Client: How does a binder grip a site where exposed hydrophobic side chains lie among acidic and basic ones? The target is an OmpA-like domain-containing protein from Cystobacterineae, possibly just one domain of it.

Target sequence: MTPNPDTDLHPIRLEPVYFELDSTTLRPEFRDTLTQLADDLRQRPQAKVSITGHTCALGTTEYNLALGQRRASVVRDYLRRLGVEPSRLSTLSYGEERPLSASELEKNRRAEFQASGGYLN

Starting minibinder, 75 residues: SREELMAMYRELKARFEELEAKVPPSTGLYAVVVEQRKFLEEHRDEPDENTLRTFLEQLKILLRYYRRAEEKRRQ

Consultant: It has to cover the nonpolar surface while accommodating the charges around it. Here the binder's second and third helices lie across helices and strands of the target. All the structures and binding effects we discuss are computed, with none measured.

Client: Each round is compared with the best design so far, the reference. What about R to Q at position 64, in the binder's third helix? R64 forms a salt bridge with target E97.

Consultant: The modelled interaction gets weaker, so the start remains the reference. Q64 finds no steady partner, and binder Y65 stops packing against target E97, though binder T54 gains a hydrogen bond to target S50. Neutral glutamine probably cannot replace the charge pair.

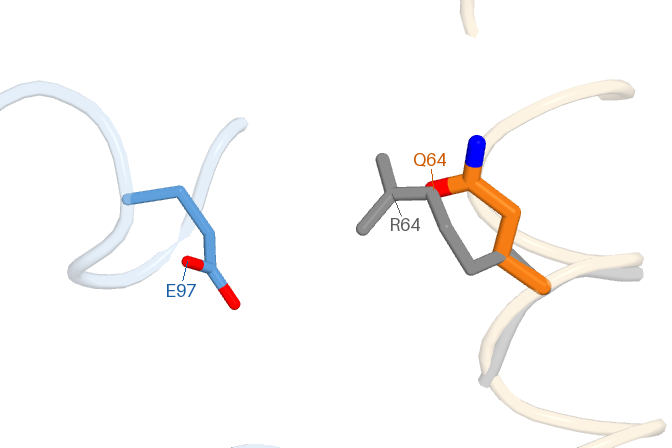
R to Q at position 64 is shown with target E97, with the old side chain gray, the new one orange and target residues blue. The close-ups each come from a single predicted structure, whose polar contacts are dashed; the discussion ignores those that don't recur across predictions.

Client: Next come G to L at position 28, H to N at 43, T to V at 54 and Y to H at 65. In the second helix, G28 grazes target E62 and A66, and H43 rests on target S87. In the third, T54 meets target S90, while Y65 covers target T61, E62, L65 and E97, hydrogen bonding to the last.

Consultant: This ranks higher, and all four substitutions enter the reference. L28 packs against target E62 and Y63, N43 only brushes target S87, and V54 stays on target S90. H65 keeps target T61, L65 and the E97 hydrogen bond. Leucine plausibly supplies packing that glycine lacks, but no substitution can be credited alone.

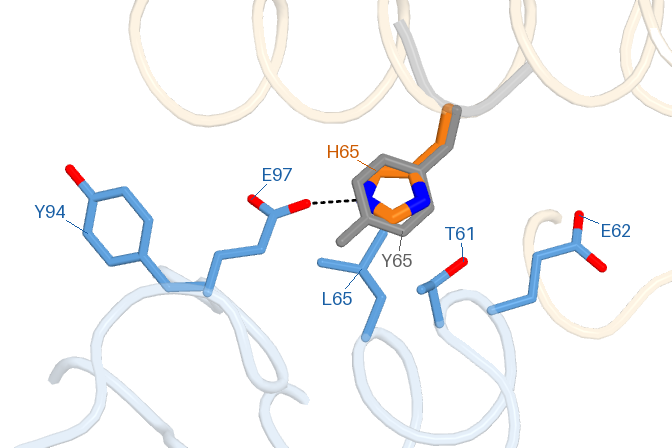
Y to H at position 65 is shown with target T61, E62, L65, Y94 and E97.

Client: What about E to Q at position 35, E to D at 57, R to L at 64 and A to K at 69? E35 touches target Q69 and hydrogen bonds to target S73. E57 lies against target L92 and Y94, hydrogen bonding to the tyrosine. R64 pairs with target E97, and A69 grazes target E62.

Consultant: It ranks far lower. Q35 hydrogen bonds to target R76, and D57 and K69 form salt bridges with target R98 and E62. However, D57 leaves target L92, and the bridges from binder positions 64 and 48 to target E97 and K48 disappear. Those losses may outweigh the new pairs.

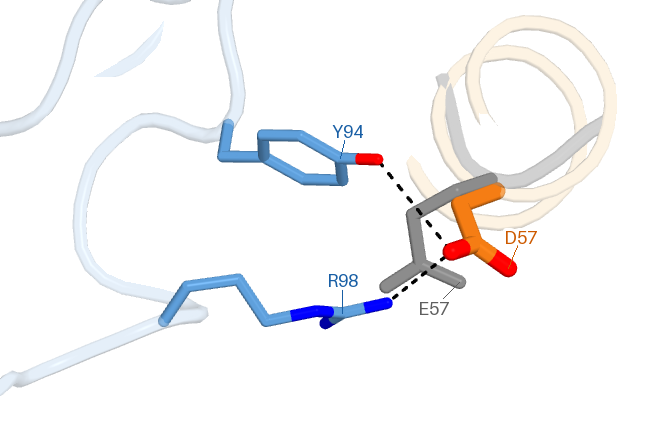
E to D at position 57 is shown with target Y94 and R98, the old binder overlaid on the new pose.

Client: And L to R at position 29, Q to T at 58, I to L at 61 and L to S at 62? Both leucines brush target L65. Q58 packs against target L92 and hydrogen bonds to the backbone of target S93, while I61 contacts target L65 and Y94.

Consultant: The modelled interaction gets much weaker. With no reliable placement of the binder, contacts cannot explain why. Threonine may be too short to reach the target backbone.

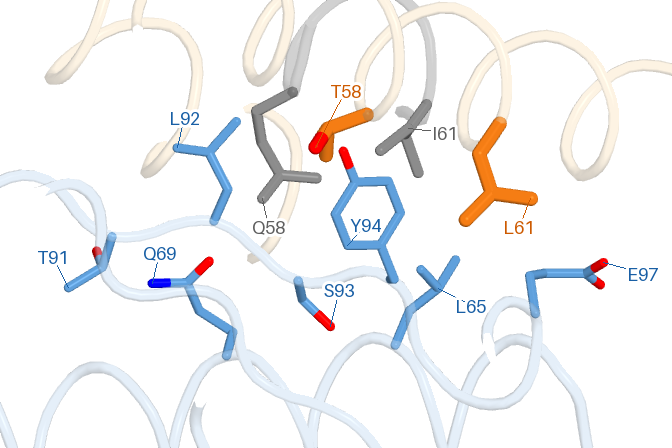
Q to T at position 58 and I to L at 61 appear with target residues including L65, L92, S93 and Y94.

Client: Take L to I at position 28, E to K at 35, R to K at 64 and H to Q at 65. On the target, L28 touches E62 and Y63, E35 meets Q69 and S73, R64 pairs with E97, and H65 contacts T61, L65 and E97.

Consultant: That ranks far below the reference. I28 loses target Y63, K35 loses target S73, and neither K64 nor Q65 holds target E97. Binder Q36 gains hydrogen bonds to target T91, apparently too little compensation. Positive charge alone may not suffice at 64.

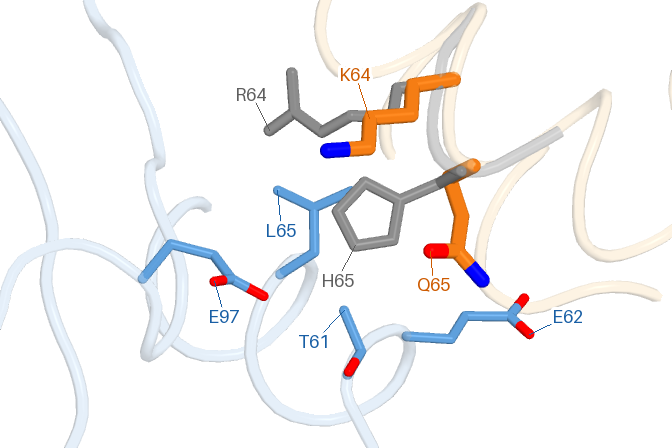
H to Q at position 65 and R to K at 64 appear with target T61, E62, L65 and E97.

Client: What does E to D at position 46 do? This loop residue has no steady target contact.

Consultant: The ranking is essentially unchanged, and the reference keeps E46. D46 only grazes target K48, so shortening this acid probably matters little.

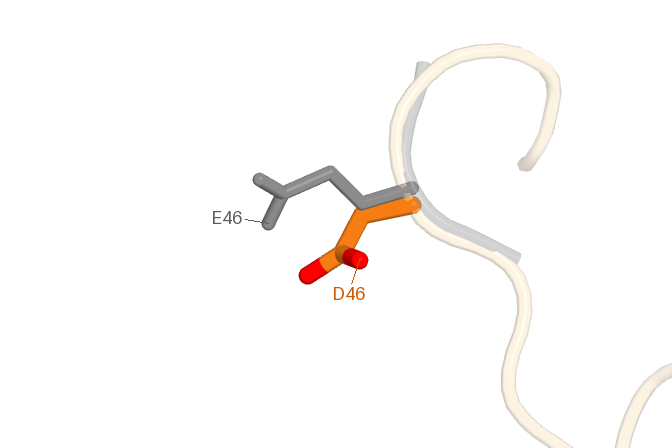
E to D at position 46 is shown, with no target residue near enough to draw.

Client: Consider L to E at position 28, V to R at 32, N to I at 43 and Q to F at 58. L28 contacts target E62 and Y63, and V32 sits on target L65, A66 and Q69. N43 brushes target S87, and Q58 holds target L92 and S93.

Consultant: The design ranks much lower, with no dependable bound arrangement. Arginine may crowd valine's small patch, and phenylalanine's side chain cannot hydrogen bond to the backbone, but neither effect is isolated.

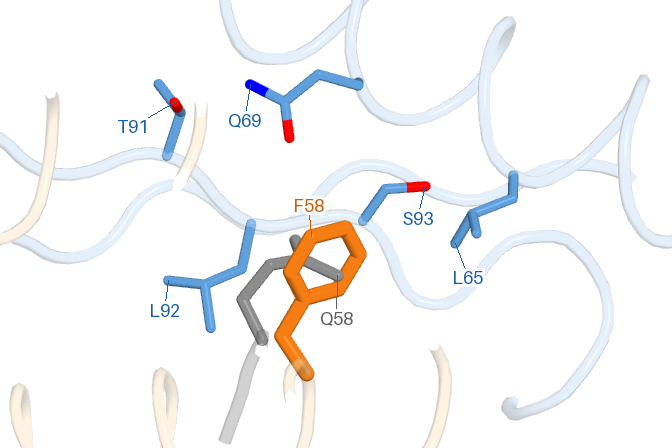
Q to F at position 58 is shown with target L65, Q69, T91, L92 and S93.

Client: How about Q to N at position 36, Q to I at 58, H to E at 65 and R to Y at 68? Q36 has no steady partner, and Q58 holds target L92 and S93. H65 hydrogen bonds to target E97, with which R68 forms a salt bridge.

Consultant: The modelled interaction is far weaker, and the binder's position is uncertain. Adding an acid while removing a base near target E97 could create repulsion.

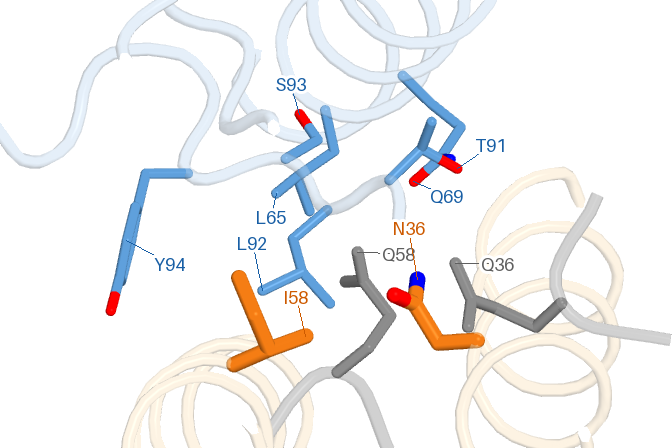
Q to I at position 58 and Q to N at 36 appear with target residues including Q69, T91, L92 and S93.

Client: Another round has L to M at position 29, E to M at 57, L to F at 62 and R to K at 68. The leucines graze target L65, E57 contacts target L92 and Y94, and R68 pairs with target E97.

Consultant: It falls far lower in the ranking, without a trustworthy pose to explain it. One possible cost is losing glutamate's hydrogen bond to target Y94.

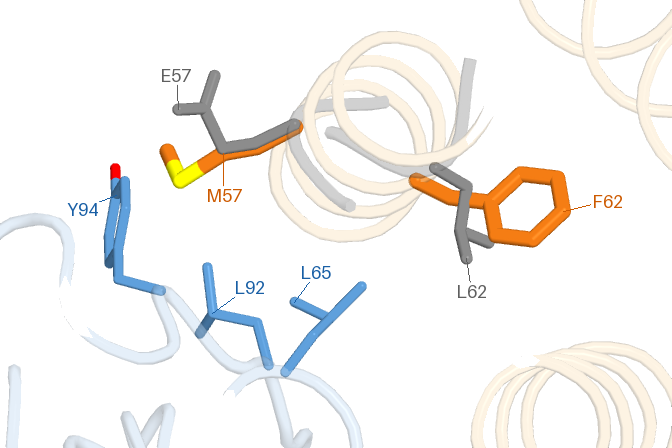
E to M at position 57 and L to F at 62 appear with target L65, L92 and Y94.

Client: What of L to Y at position 29, E to R at 35, E to L at 57 and R to A at 68? Their present target partners are, respectively, L65 (lightly), Q69 and S73, L92 and Y94, and E97.

Consultant: The modelled interaction weakens greatly. Y29 packs against target E62 and L65, but R35 approaches the like charge of target R76. L57 keeps its packing without the hydrogen bond, and A68 loses target E97. Repulsion and lost polar contacts probably both contribute.

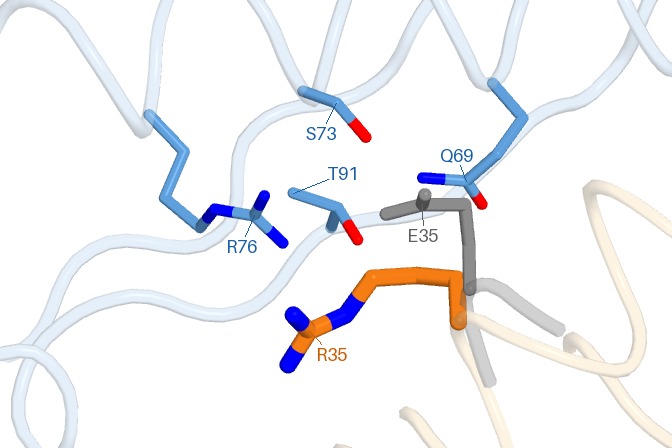
E to R at position 35 is shown with target Q69, S73, R76 and T91.

Client: And H to D at position 65 alone? H65 rests on target T61 and L65 and hydrogen bonds to target E97.

Consultant: That ranks far lower. D65 loses those contacts and puts a negative charge beside target E97. Repulsion and lost packing are the likely causes.

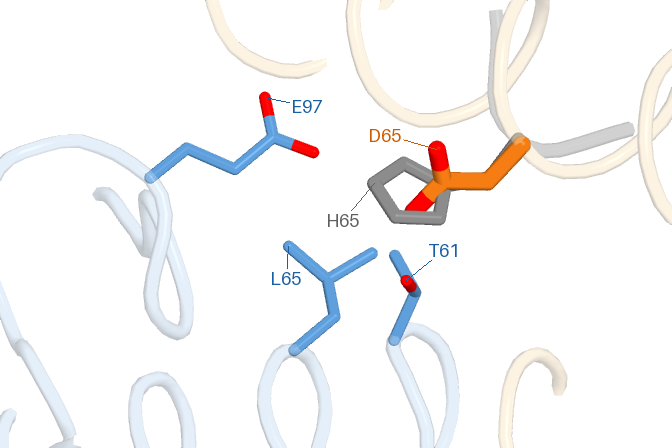
H to D at position 65 is shown with target T61, L65 and E97.

Client: What about N to A at position 50, in the third helix? N50 touches and hydrogen bonds to target S116.

Consultant: It ranks about level, so the reference stays. A50 scarcely reaches target S116, suggesting that the hydrogen bond adds little.

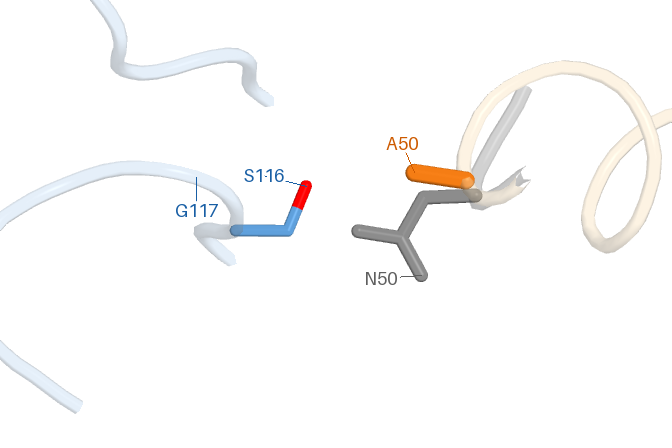
N to A at position 50 is shown with target S116 and G117.

Client: Now L to W at position 29, V to I at 32, E to K at 57 and R to E at 68. L29 grazes target L65, V32 covers target L65, A66 and Q69, E57 meets target L92 and Y94, and R68 pairs with target E97.

Consultant: The modelled interaction gets far weaker. W29 packs against target E62 and L65, and I32 keeps valine's contacts. But K57 loses target Y94 and E68 loses target E97, making the charge reversals the likelier causes.

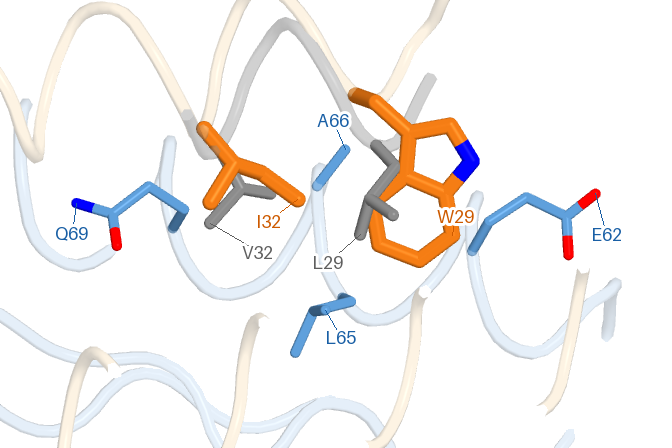
V to I at position 32 and L to W at 29 appear with target E62, L65, A66 and Q69.

Client: How do L to P at position 29, E to Y at 35, L to V at 62 and R to Y at 64 fare? The leucines brush target L65, E35 contacts target Q69 and S73, and R64 bridges to target E97.

Consultant: Together they rank much lower, and no convincing pose emerges. Proline may disturb the second helix, and tyrosine cannot reproduce arginine's salt bridge, though the cause stays unresolved.

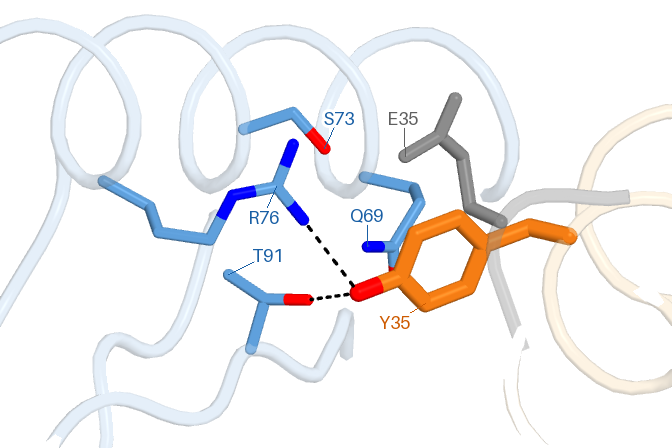
E to Y at position 35 is shown with target Q69, S73, R76 and T91.

Client: What about K to E at position 38, in the second helix? K38 has no steady target contact.

Consultant: The modelled interaction gets stronger, and E38 joins the reference. It has no steady partner either. Elsewhere, binder L28 and L29 gain backbone hydrogen bonds to target E62, and L28 reaches target A66. Binder V32, E35 and F39 lose packing against target L65, Q69 and S90, respectively. These shifts do not clearly explain the gain; longer-range attraction to target arginines is one possibility.

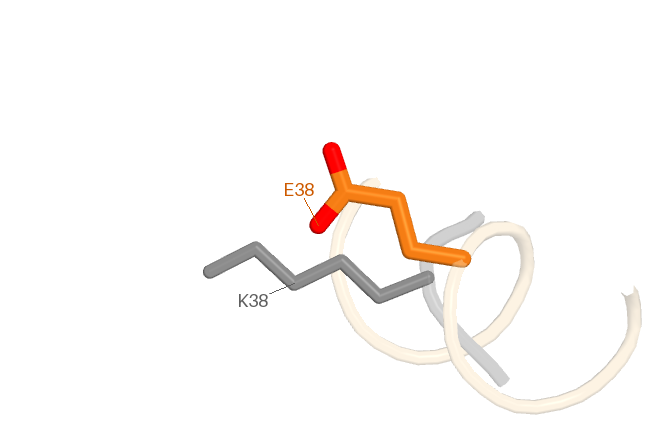
K to E at position 38 is shown, with no target residue near enough to draw.

Client: And E to D at position 42, N to L at 43, Q to V at 58 and R to W at 68? E42 pairs with target R76 and touches target P86. N43 now rests on target S87, Q58 holds target L92 and S93, and R68 only grazes target E97.

Consultant: This ranks far lower, with no reliable placement. The shorter side chains at 42 and 58 may fail to reach their partners.

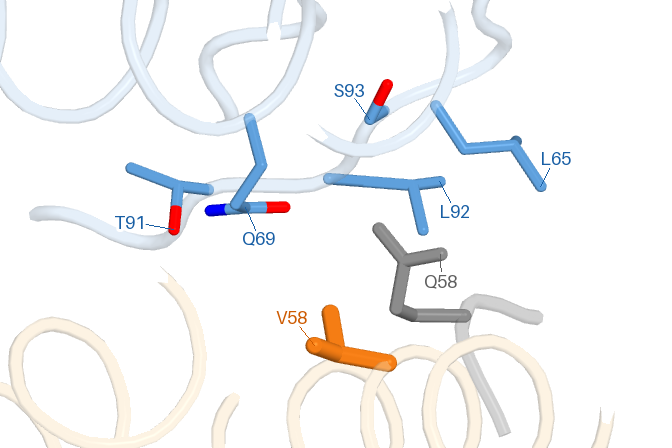
Q to V at position 58 is shown with target L65, Q69, T91, L92 and S93.

Client: Which design is best overall?

Consultant: The one carrying G to L at position 28, K to E at 38, H to N at 43, T to V at 54 and Y to H at 65. It ranks far higher than the start, with a confidently predicted interface.

Its sequence: SREELMAMYRELKARFEELEAKVPPSTLLYAVVVEQREFLEENRDEPDENTLRVFLEQLKILLRHYRRAEEKRRQ

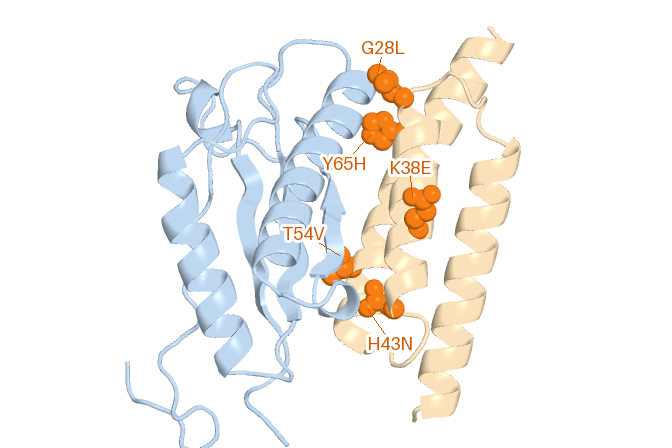
The final complex shows the target in pale blue and the binder in pale orange, with side chains that differ from the start as orange spheres.

Client: So what does this target want from a binder?

Consultant: The predictions favor nonpolar side chains at binder 28 and 32 against the target helix spanning E62 to Q69. Binder F39 packs against target R76 and T91, V54 and F55 against target S90, and I61 against target Y94.

They also favor matched polar partners: binder E35 and E42 with target R70 and R76, D48 with target K48, E57 with target Y94, and Q58 with the backbone of target S93. Every replacement of E35, E57 or Q58 ranks far lower, though always alongside other substitutions.

Single substitutions give the clearest preferences: arginine over glutamine at 64, histidine over aspartate at 65, and glutamate over lysine at 38. Positions 46 and 50 look more tolerant. The predictions disfavor acids beside target E97 and, less certainly, bases at 35 or extra bulk gained at the expense of polar contacts.